Mutations in a nanobody designed against a ribbon-helix-helix protein

The target is a ribbon-helix-helix domain-containing protein from Alphaproteobacteria.

Target sequence: MIKKRSVNISGHRTSISIEEQFWEVLKEISEYNKKSINSIILEIDKKRNIDTNLSSAIRLFVLNKLRKDKNLVIFREK

Starting nanobody, numbered sequentially along the chain: QVQLVESGGGLVQPGGSLRLSCVASGFNIGAYIMNWFRQAPGKEREFVAGVLWILNEIYYADSVKGRFTVSRDDAKNTVYLQMNSLKPEDTGVYYCKRDLLFLPSSLWGQGTQVTVSS

This is the structural model for those sequences.
Amino acid sequence: MIKKRSVNISGHRTSISIEEQFWEVLKEISEYNKKSINSIILEIDKKRNIDTNLSSAIRLFVLNKLRKDKNLVIFREK
Amino acid sequence: QVQLVESGGGLVQPGGSLRLSCVASGFNIGAYIMNWFRQAPGKEREFVAGVLWILNEIYYADSVKGRFTVSRDDAKNTVYLQMNSLKPEDTGVYYCKRDLLFLPSSLWGQGTQVTVSS
């Protein structure tokens, strides 16, 4: 389900629309890396291509993190 | 309050089928890893099947591959385990488990008994 989220980008509140699952993964990444969600989103915003909207850039970040991070769960056997 | 409740277990003859349900409350199953485990008396819990649904990746233990199928119903926040061609060695308590993606936290259901006996 897509939901609007309010975030702070460089002192301005900005709204993003993102599926609940992506937001929950972003929250977990925030805790794992010990960084605020706003800090992570700010980094994404600064690095994204100008033709990629912020919500799409966040989805791509989550996808890339899941595919490339060696700490991502391989299914736990025990 | 978060919880998982399994149902659908029972007594079935070898070669038969059962469908287990795992209803989740208090969280969205689509954001997590959802696993099925089973435990026979006197044995350790063993992995049966799991889904990392955000990537649409589904995994099965070798012993059940081709016989068991995981599916879900997002509207009901429910994970299913369709078990076909059941064998006596499939007997045990089946547990649903939620796992986080990066953190070492898990939530277990209470389990549902499956007995395969001739």
């Amino acid at each position: 389900m897509i939901k609007k989220r309010s975030v702070n980008i460089s002192g301005h509140r900005t709204s993003i629309s993102i599926e609940e699952q992506f937001w929950e993964v972003l929250k977990e990444i925030s805790e794992y890396n010990k960084k605020s969600i706003n800090s992570i989103i700010l980094e994404i915003d600064k690095k994204r291509n100008i033709d990629t909207n912020l919500s799409s850039a966040i989805r791509l970040f989550v996808l890339n993190k899941l595919r490339k991070d060696k700490n991502l769960v391989i299914f736990r056997e025990k | 309050q978060v919880q998982l409740v399994e149902s659908g277990g029972g007594l079935v003859q070898p070669g038969g089928s059962l469908r287990l349900s795992c209803v989740a409350s208090g969280f969205n199953i689509g954001a997590y890893i959802m696993n099925w485990f089973r435990q026979a008396p006197g044995k350790e819990r063993e992995f049966v099947a799991g889904v990392l649904w955000i990537l649409n990746e589904i995994y099965y233990a070798d012993s059940v591959k081709g016989r068991f199928t995981v599916s879900r119903d997002d509207a009901k926040n429910t994970v299913y385990l369709q078990m076909n061609s059941l064998k006596p060695e499939d007997t045990g308590v089946y547990y649903c488990k939620r796992d986080l993606l990066f953190l070492p936290s898990s939530l277990w259901g209470q389990g549902t008994q499956v007995t395969v006996s001739s």

All structures and outcomes below are computed by a model and have not been checked by experiment.

The first mutant is E57I+F102V. In the binder, E57 of CDR2 grazes target F75, while F102 of CDR3 makes a backbone hydrogen bond to target E28 and packs against E28, I29, Y32, K65, L66 and L72. The pair is predicted to be deleterious, and the starting design remains the current lead. The mutant cannot be placed reliably on the target. Valine may be too short for this largely hydrophobic patch, although E57I could also contribute.

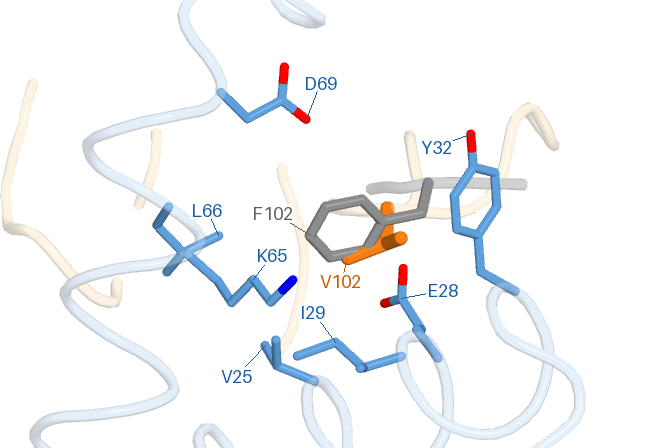
F102V beside target E28, I29, Y32 and L66, with the old side chain in gray, the new one in orange and the target in blue. In every panel, a dashed line is a polar contact in that particular model; the text goes by what most predictions agree on, which may be fewer bonds.

L55V+F102H replaces the same phenylalanine along with CDR2 residue L55, which rests on target L66. Predicted affinity decreases, and the pair is dropped. The binding mode is again uncertain. Histidine retains a ring but is more polar, and valine has less reach than leucine, so either could weaken the packing around target L66.

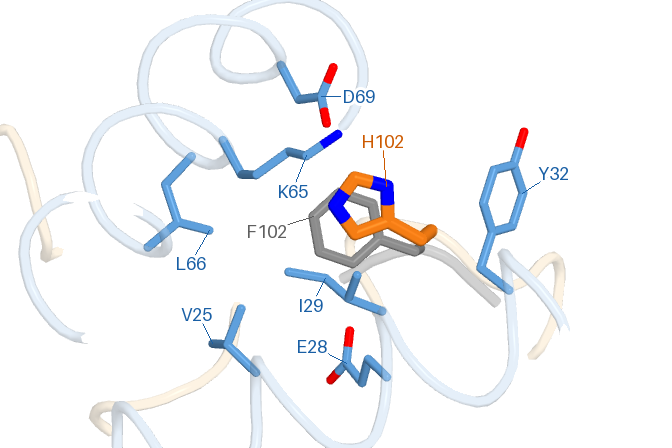
F102H with target E28, I29, Y32, K65 and L66.

N28T+G30L alters CDR1, where binder N28 lies against target E20 and G30 only brushes target Q21. This mutant is far superior by the score and becomes the current lead. T28 keeps the contact with E20, and L30 now packs on Q21. A side chain in place of glycine plausibly adds buried surface and stiffens the loop, but this pair alone cannot assign the credit.

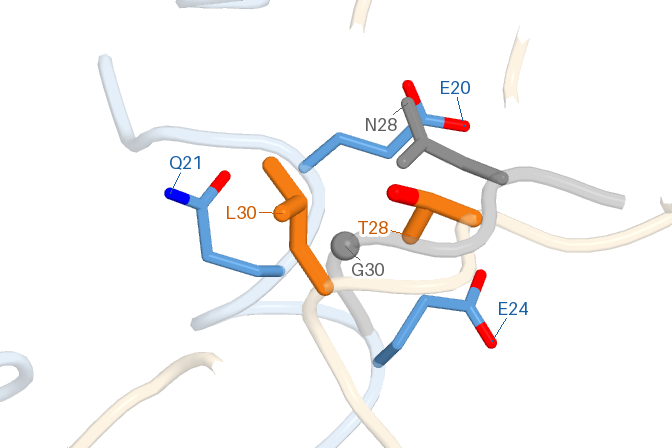
N28T+G30L with target E20, Q21 and E24.

In V51M+L100H, the residues replaced are V51 of CDR2, at the fringe of target F75, and L100 of CDR3, which packs on target E28. The combination is predicted to be neutral and is not kept. H100 still packs on E28 and gains a backbone hydrogen bond to target R76. However, M51 finds no stable partner, and binder F37 loses contact with target E77, so small gains and losses may cancel.

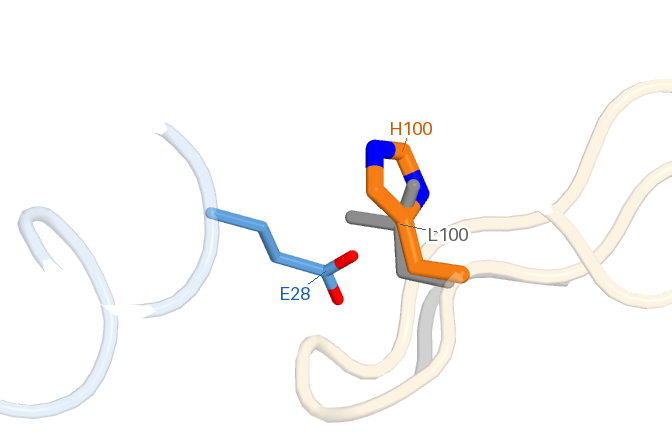
L100H next to target E28.

L100I+P104S changes the same leucine, still against target E28, and binder P104, which skims target R76. Predicted affinity decreases sharply, and the current lead stands. No dependable complex emerges. Branching near the backbone at position 100 or the loss of a rigid proline could reshape CDR3, but the two cannot be separated here.

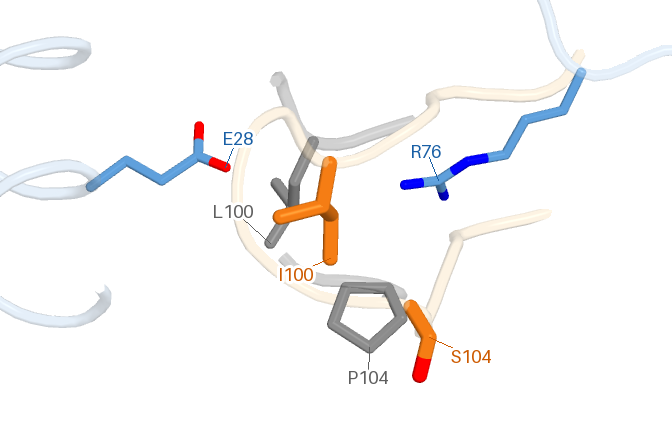
L100I+P104S laid onto the earlier design's pose, with target E28 and R76.

L30S is a single mutation of the CDR1 leucine that packs on target Q21. It is predicted to be strongly deleterious, so leucine stays. The model no longer settles on a binding mode. Serine is probably too small and polar to cover the glutamine's carbon chain, which suggests that G30L contributed to the earlier gain.

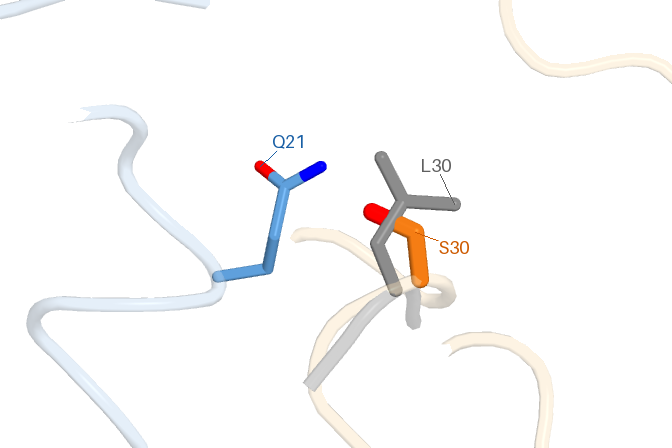
L30S beside target Q21.

L101N changes a CDR3 leucine that packs on target V25 and hydrogen-bonds to target E28 through its backbone. The mutant is far inferior by the score and is discarded. Its position on the target is unresolved, leaving no new contacts to interpret. In this particular design, the hydrophobic contact with V25 may be needed to hold the loop in place.

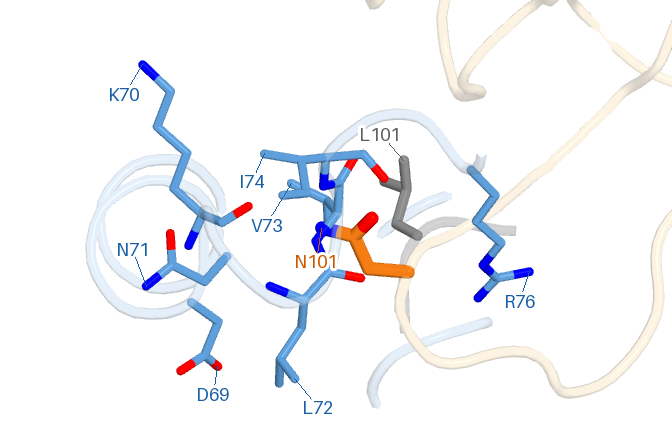
L101N laid onto the earlier design's pose, with target D69 through I74 and R76.

Binder L55, which in the current lead makes only glancing contact with target L63, is next mutated alone, as L55F. Predicted affinity decreases, and leucine is retained. F55 packs on target L63, L66 and R67, so the contacts do not explain the loss. The rigid ring may be accommodated at some cost to the fit elsewhere.

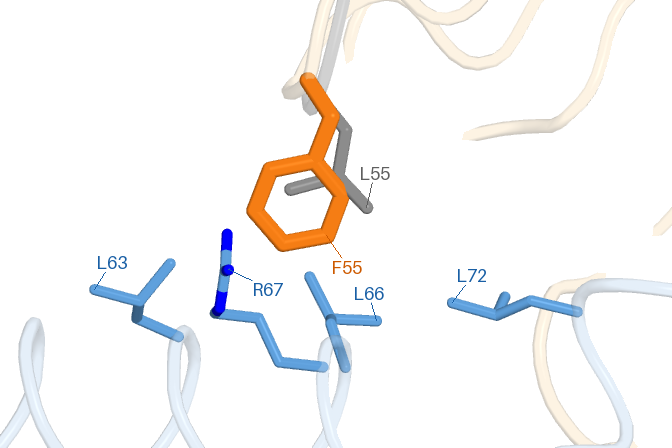
L55F with target L63, L66, R67 and L72.

L103I concerns a CDR3 residue that packs on target E28, E31 and Y32 and makes backbone hydrogen bonds to target E28 and R76. The score is essentially unchanged, as is the current lead. Isoleucine preserves all these interactions, presumably because it offers similar hydrophobic bulk and the hydrogen bonds need no particular side chain.

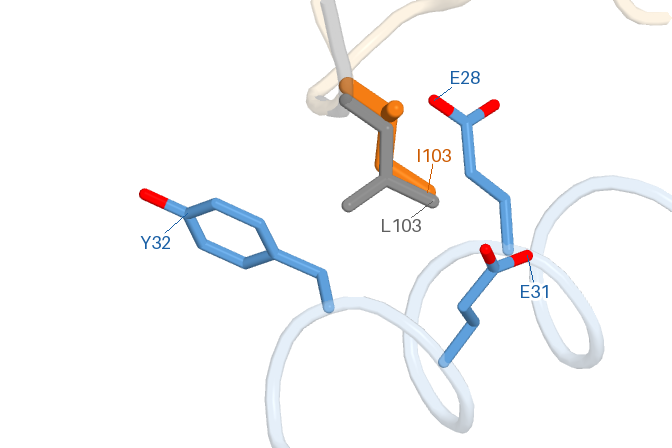
L103I with target E28, E31 and Y32.

I54S+L101I combines a change at CDR2 residue I54, which sits on target F22 and L66, with another at L101, the binder's contact with target V25. The result is inferior by the score and is not carried forward. S54 loses F22 and scarcely reaches L66. I101 keeps the backbone bond to target E28 but packs on L66 instead of V25. Lost hydrophobic burial at position 54 is a plausible cause, though the shift at 101 may also matter.

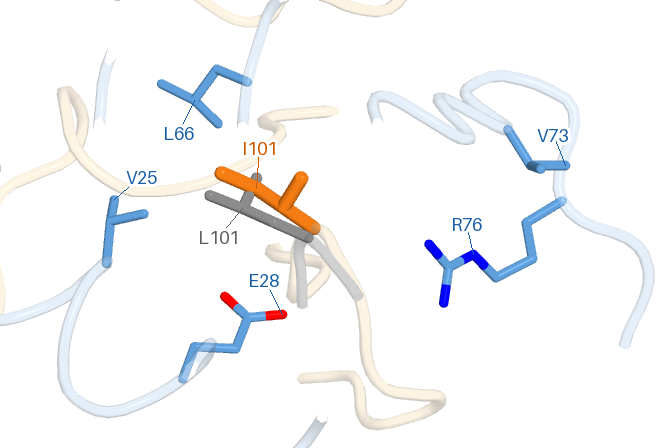
L101I with target V25, E28 and L66.

L100D replaces the binder leucine lying against target E28. The mutation is predicted to be neutral and is not adopted. D100 still packs on E28, bringing like charges together, while binder F37 loses target E77 and binder E57 loses a salt bridge to target K70. The contacts do not account for this tolerance, although exposure to solvent could soften the repulsion.

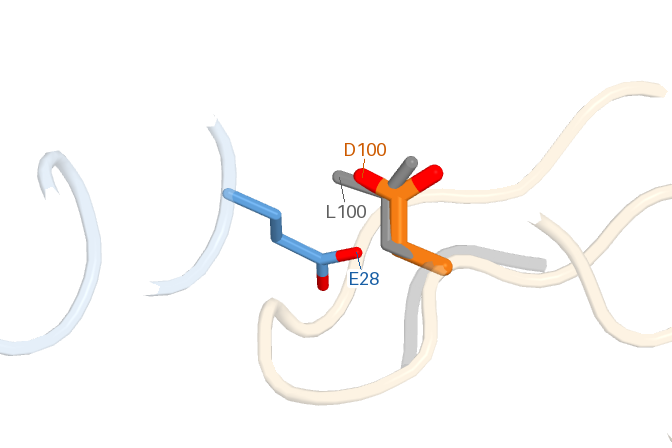
L100D next to target E28.

T28N+Y59V restores the starting residue in place of binder T28, which packs on target E20, and shrinks CDR2 residue Y59, which packs on target F75. Predicted affinity increases, and this mutant becomes the current lead. N28 now hydrogen-bonds to target E20 and makes a backbone hydrogen bond to target E24, while V59 packs on target I74. The binder's F37 and E57 lose their contacts with target E77 and K70. An amide suits the acidic site, and valine may fit the target loop more easily, so either could be responsible.

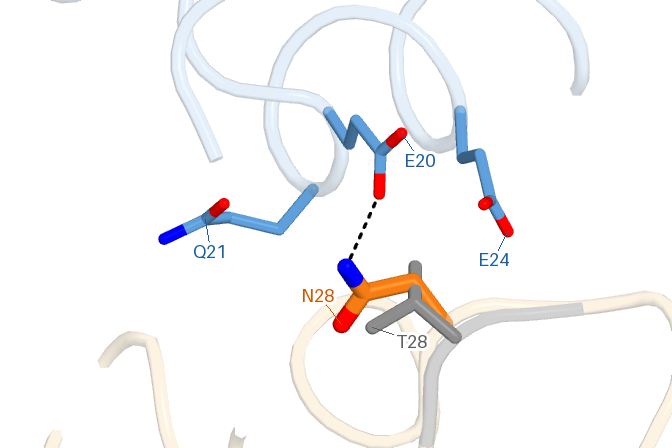
T28N with target E20, Q21 and E24.

I33G removes a CDR1 side chain that lightly touches target L72 and I74. A large decrease in predicted affinity follows, and isoleucine is kept. The complex becomes poorly defined. Such slight contacts hardly explain the loss, so I33 may also support the binder's own loops, which glycine would loosen.

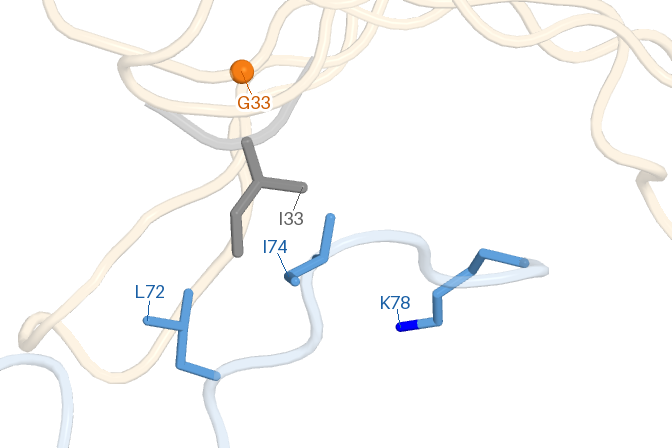
I33G with target L72, I74 and K78.

N35S+F102V changes binder N35, just within reach of target I74, and F102, which now packs on target E28, I29, Y32, K65, L66, D69 and L72. The pair is predicted to be strongly deleterious and is set aside. S35 has no lasting contact, and V102 keeps its backbone bond to E28 but packs only on E28 and Y32. Binder F37 and K97 gain contacts with target E77 and K78, whereas binder N28 loses target E24 and L101 loses target V25. The vacated hydrophobic patch is the likeliest cause, though F102V is not isolated.

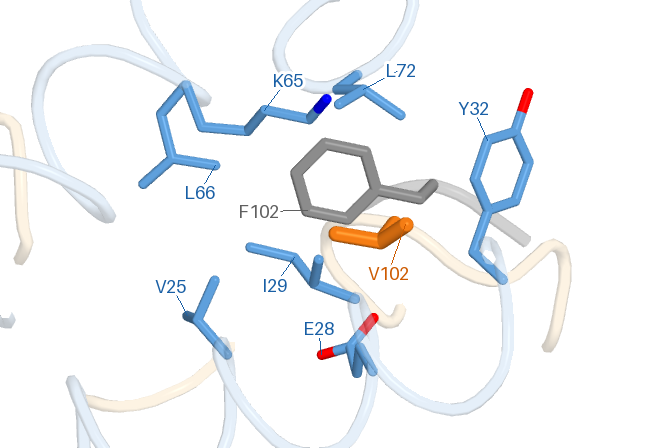
F102V with target E28, I29, Y32, K65, L66 and L72.

L101N is now made in the background containing N28 and V59, where the leucine packs on target V25, L66 and L72 and makes its backbone bond to target E28. Here the mutation is predicted to be beneficial, and it joins the current lead. N101 retains the backbone bond and the L66 contact, and its side chain hydrogen-bonds to E28. Binder Y32, F47 and L55 also gain packing on target E24, F75 and R67, respectively. The contrast with the earlier L101N mutant suggests that T28N+Y59V seats the binder so that the amide can reach the carboxylate.

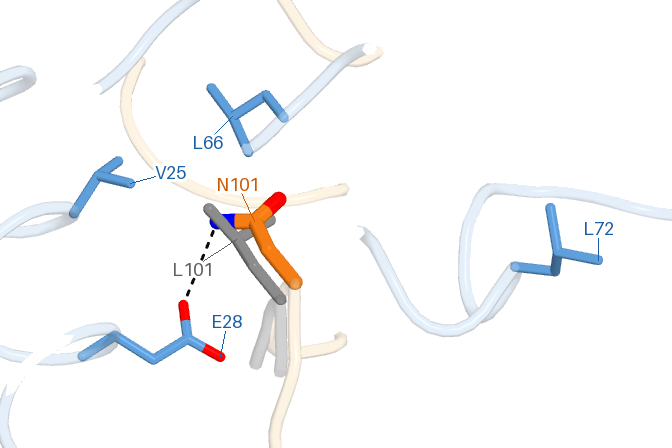
L101N with target V25, E28, L66 and L72.

In Y32H+D99I, binder Y32 of CDR1 starts out packing on and hydrogen-bonding to target E24, while D99 of CDR3 has no consistent target contact. Predicted affinity holds about level, and neither mutation is kept. H32 preserves the hydrogen bond but not the packing, and I99 likewise finds no partner. New packing of binder A31 on target E24 and binder L100 on target E28 may compensate.

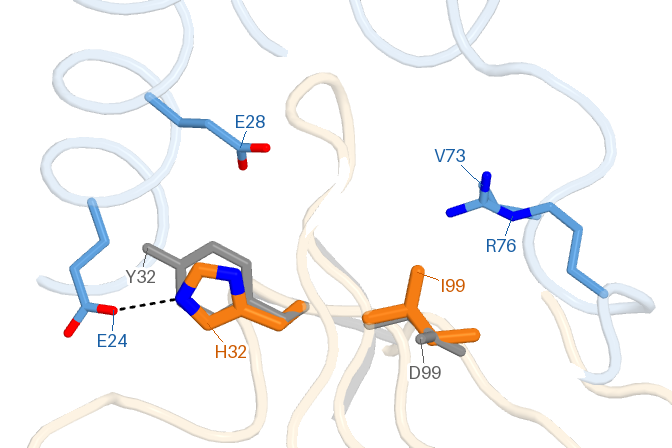
Y32H+D99I with target E24, E28, V73 and R76.

The best design overall is G30L+Y59V+L101N. It is far superior to the starting nanobody by the score, and its interface is predicted with confidence.

Final sequence: QVQLVESGGGLVQPGGSLRLSCVASGFNILAYIMNWFRQAPGKEREFVAGVLWILNEIVYADSVKGRFTVSRDDAKNTVYLQMNSLKPEDTGVYYCKRDLNFLPSSLWGQGTQVTVSS

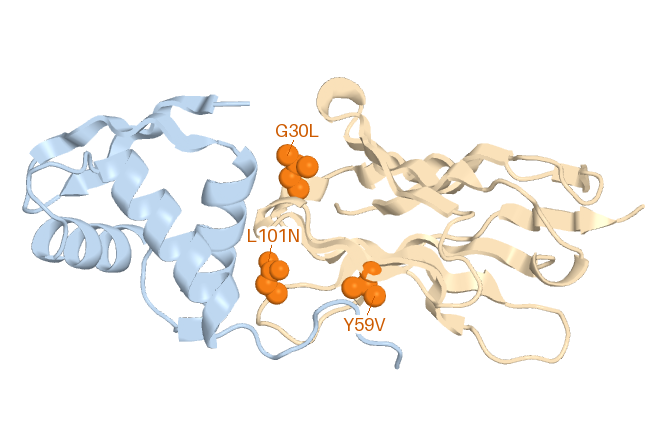
The final complex, with the target in pale blue, the binder in pale orange and side chains that differ from the start as orange spheres.

Against this target, the predictions favor hydrophobic packing flanked by hydrogen bonds to glutamates. In CDR3, the backbone of residues 101 to 103 engages target E28. F102 supplies a large nonpolar ring for the patch around target I29, Y32, K65 and L66, and position 103 takes leucine or isoleucine against target E31 and Y32. Asparagine at 101 adds a bond to E28, but is favored only in the background with N28 and V59.

In CDR1, the predictions favor leucine at 30 against target Q21, and hydrogen-bonding residues at 28 and 32 facing target E20 and E24. The binder's aliphatic I54 and L55 cover the surface around target F22, L66 and R67, while its I33, F47 and V59 meet target I74 and F75. Binder position 100 tolerates histidine or aspartate without gain. The predictions argue against serine at 30, glycine at 33 and phenylalanine at 55 and, on the weaker evidence of paired mutations, against shrinking I54 or replacing F102.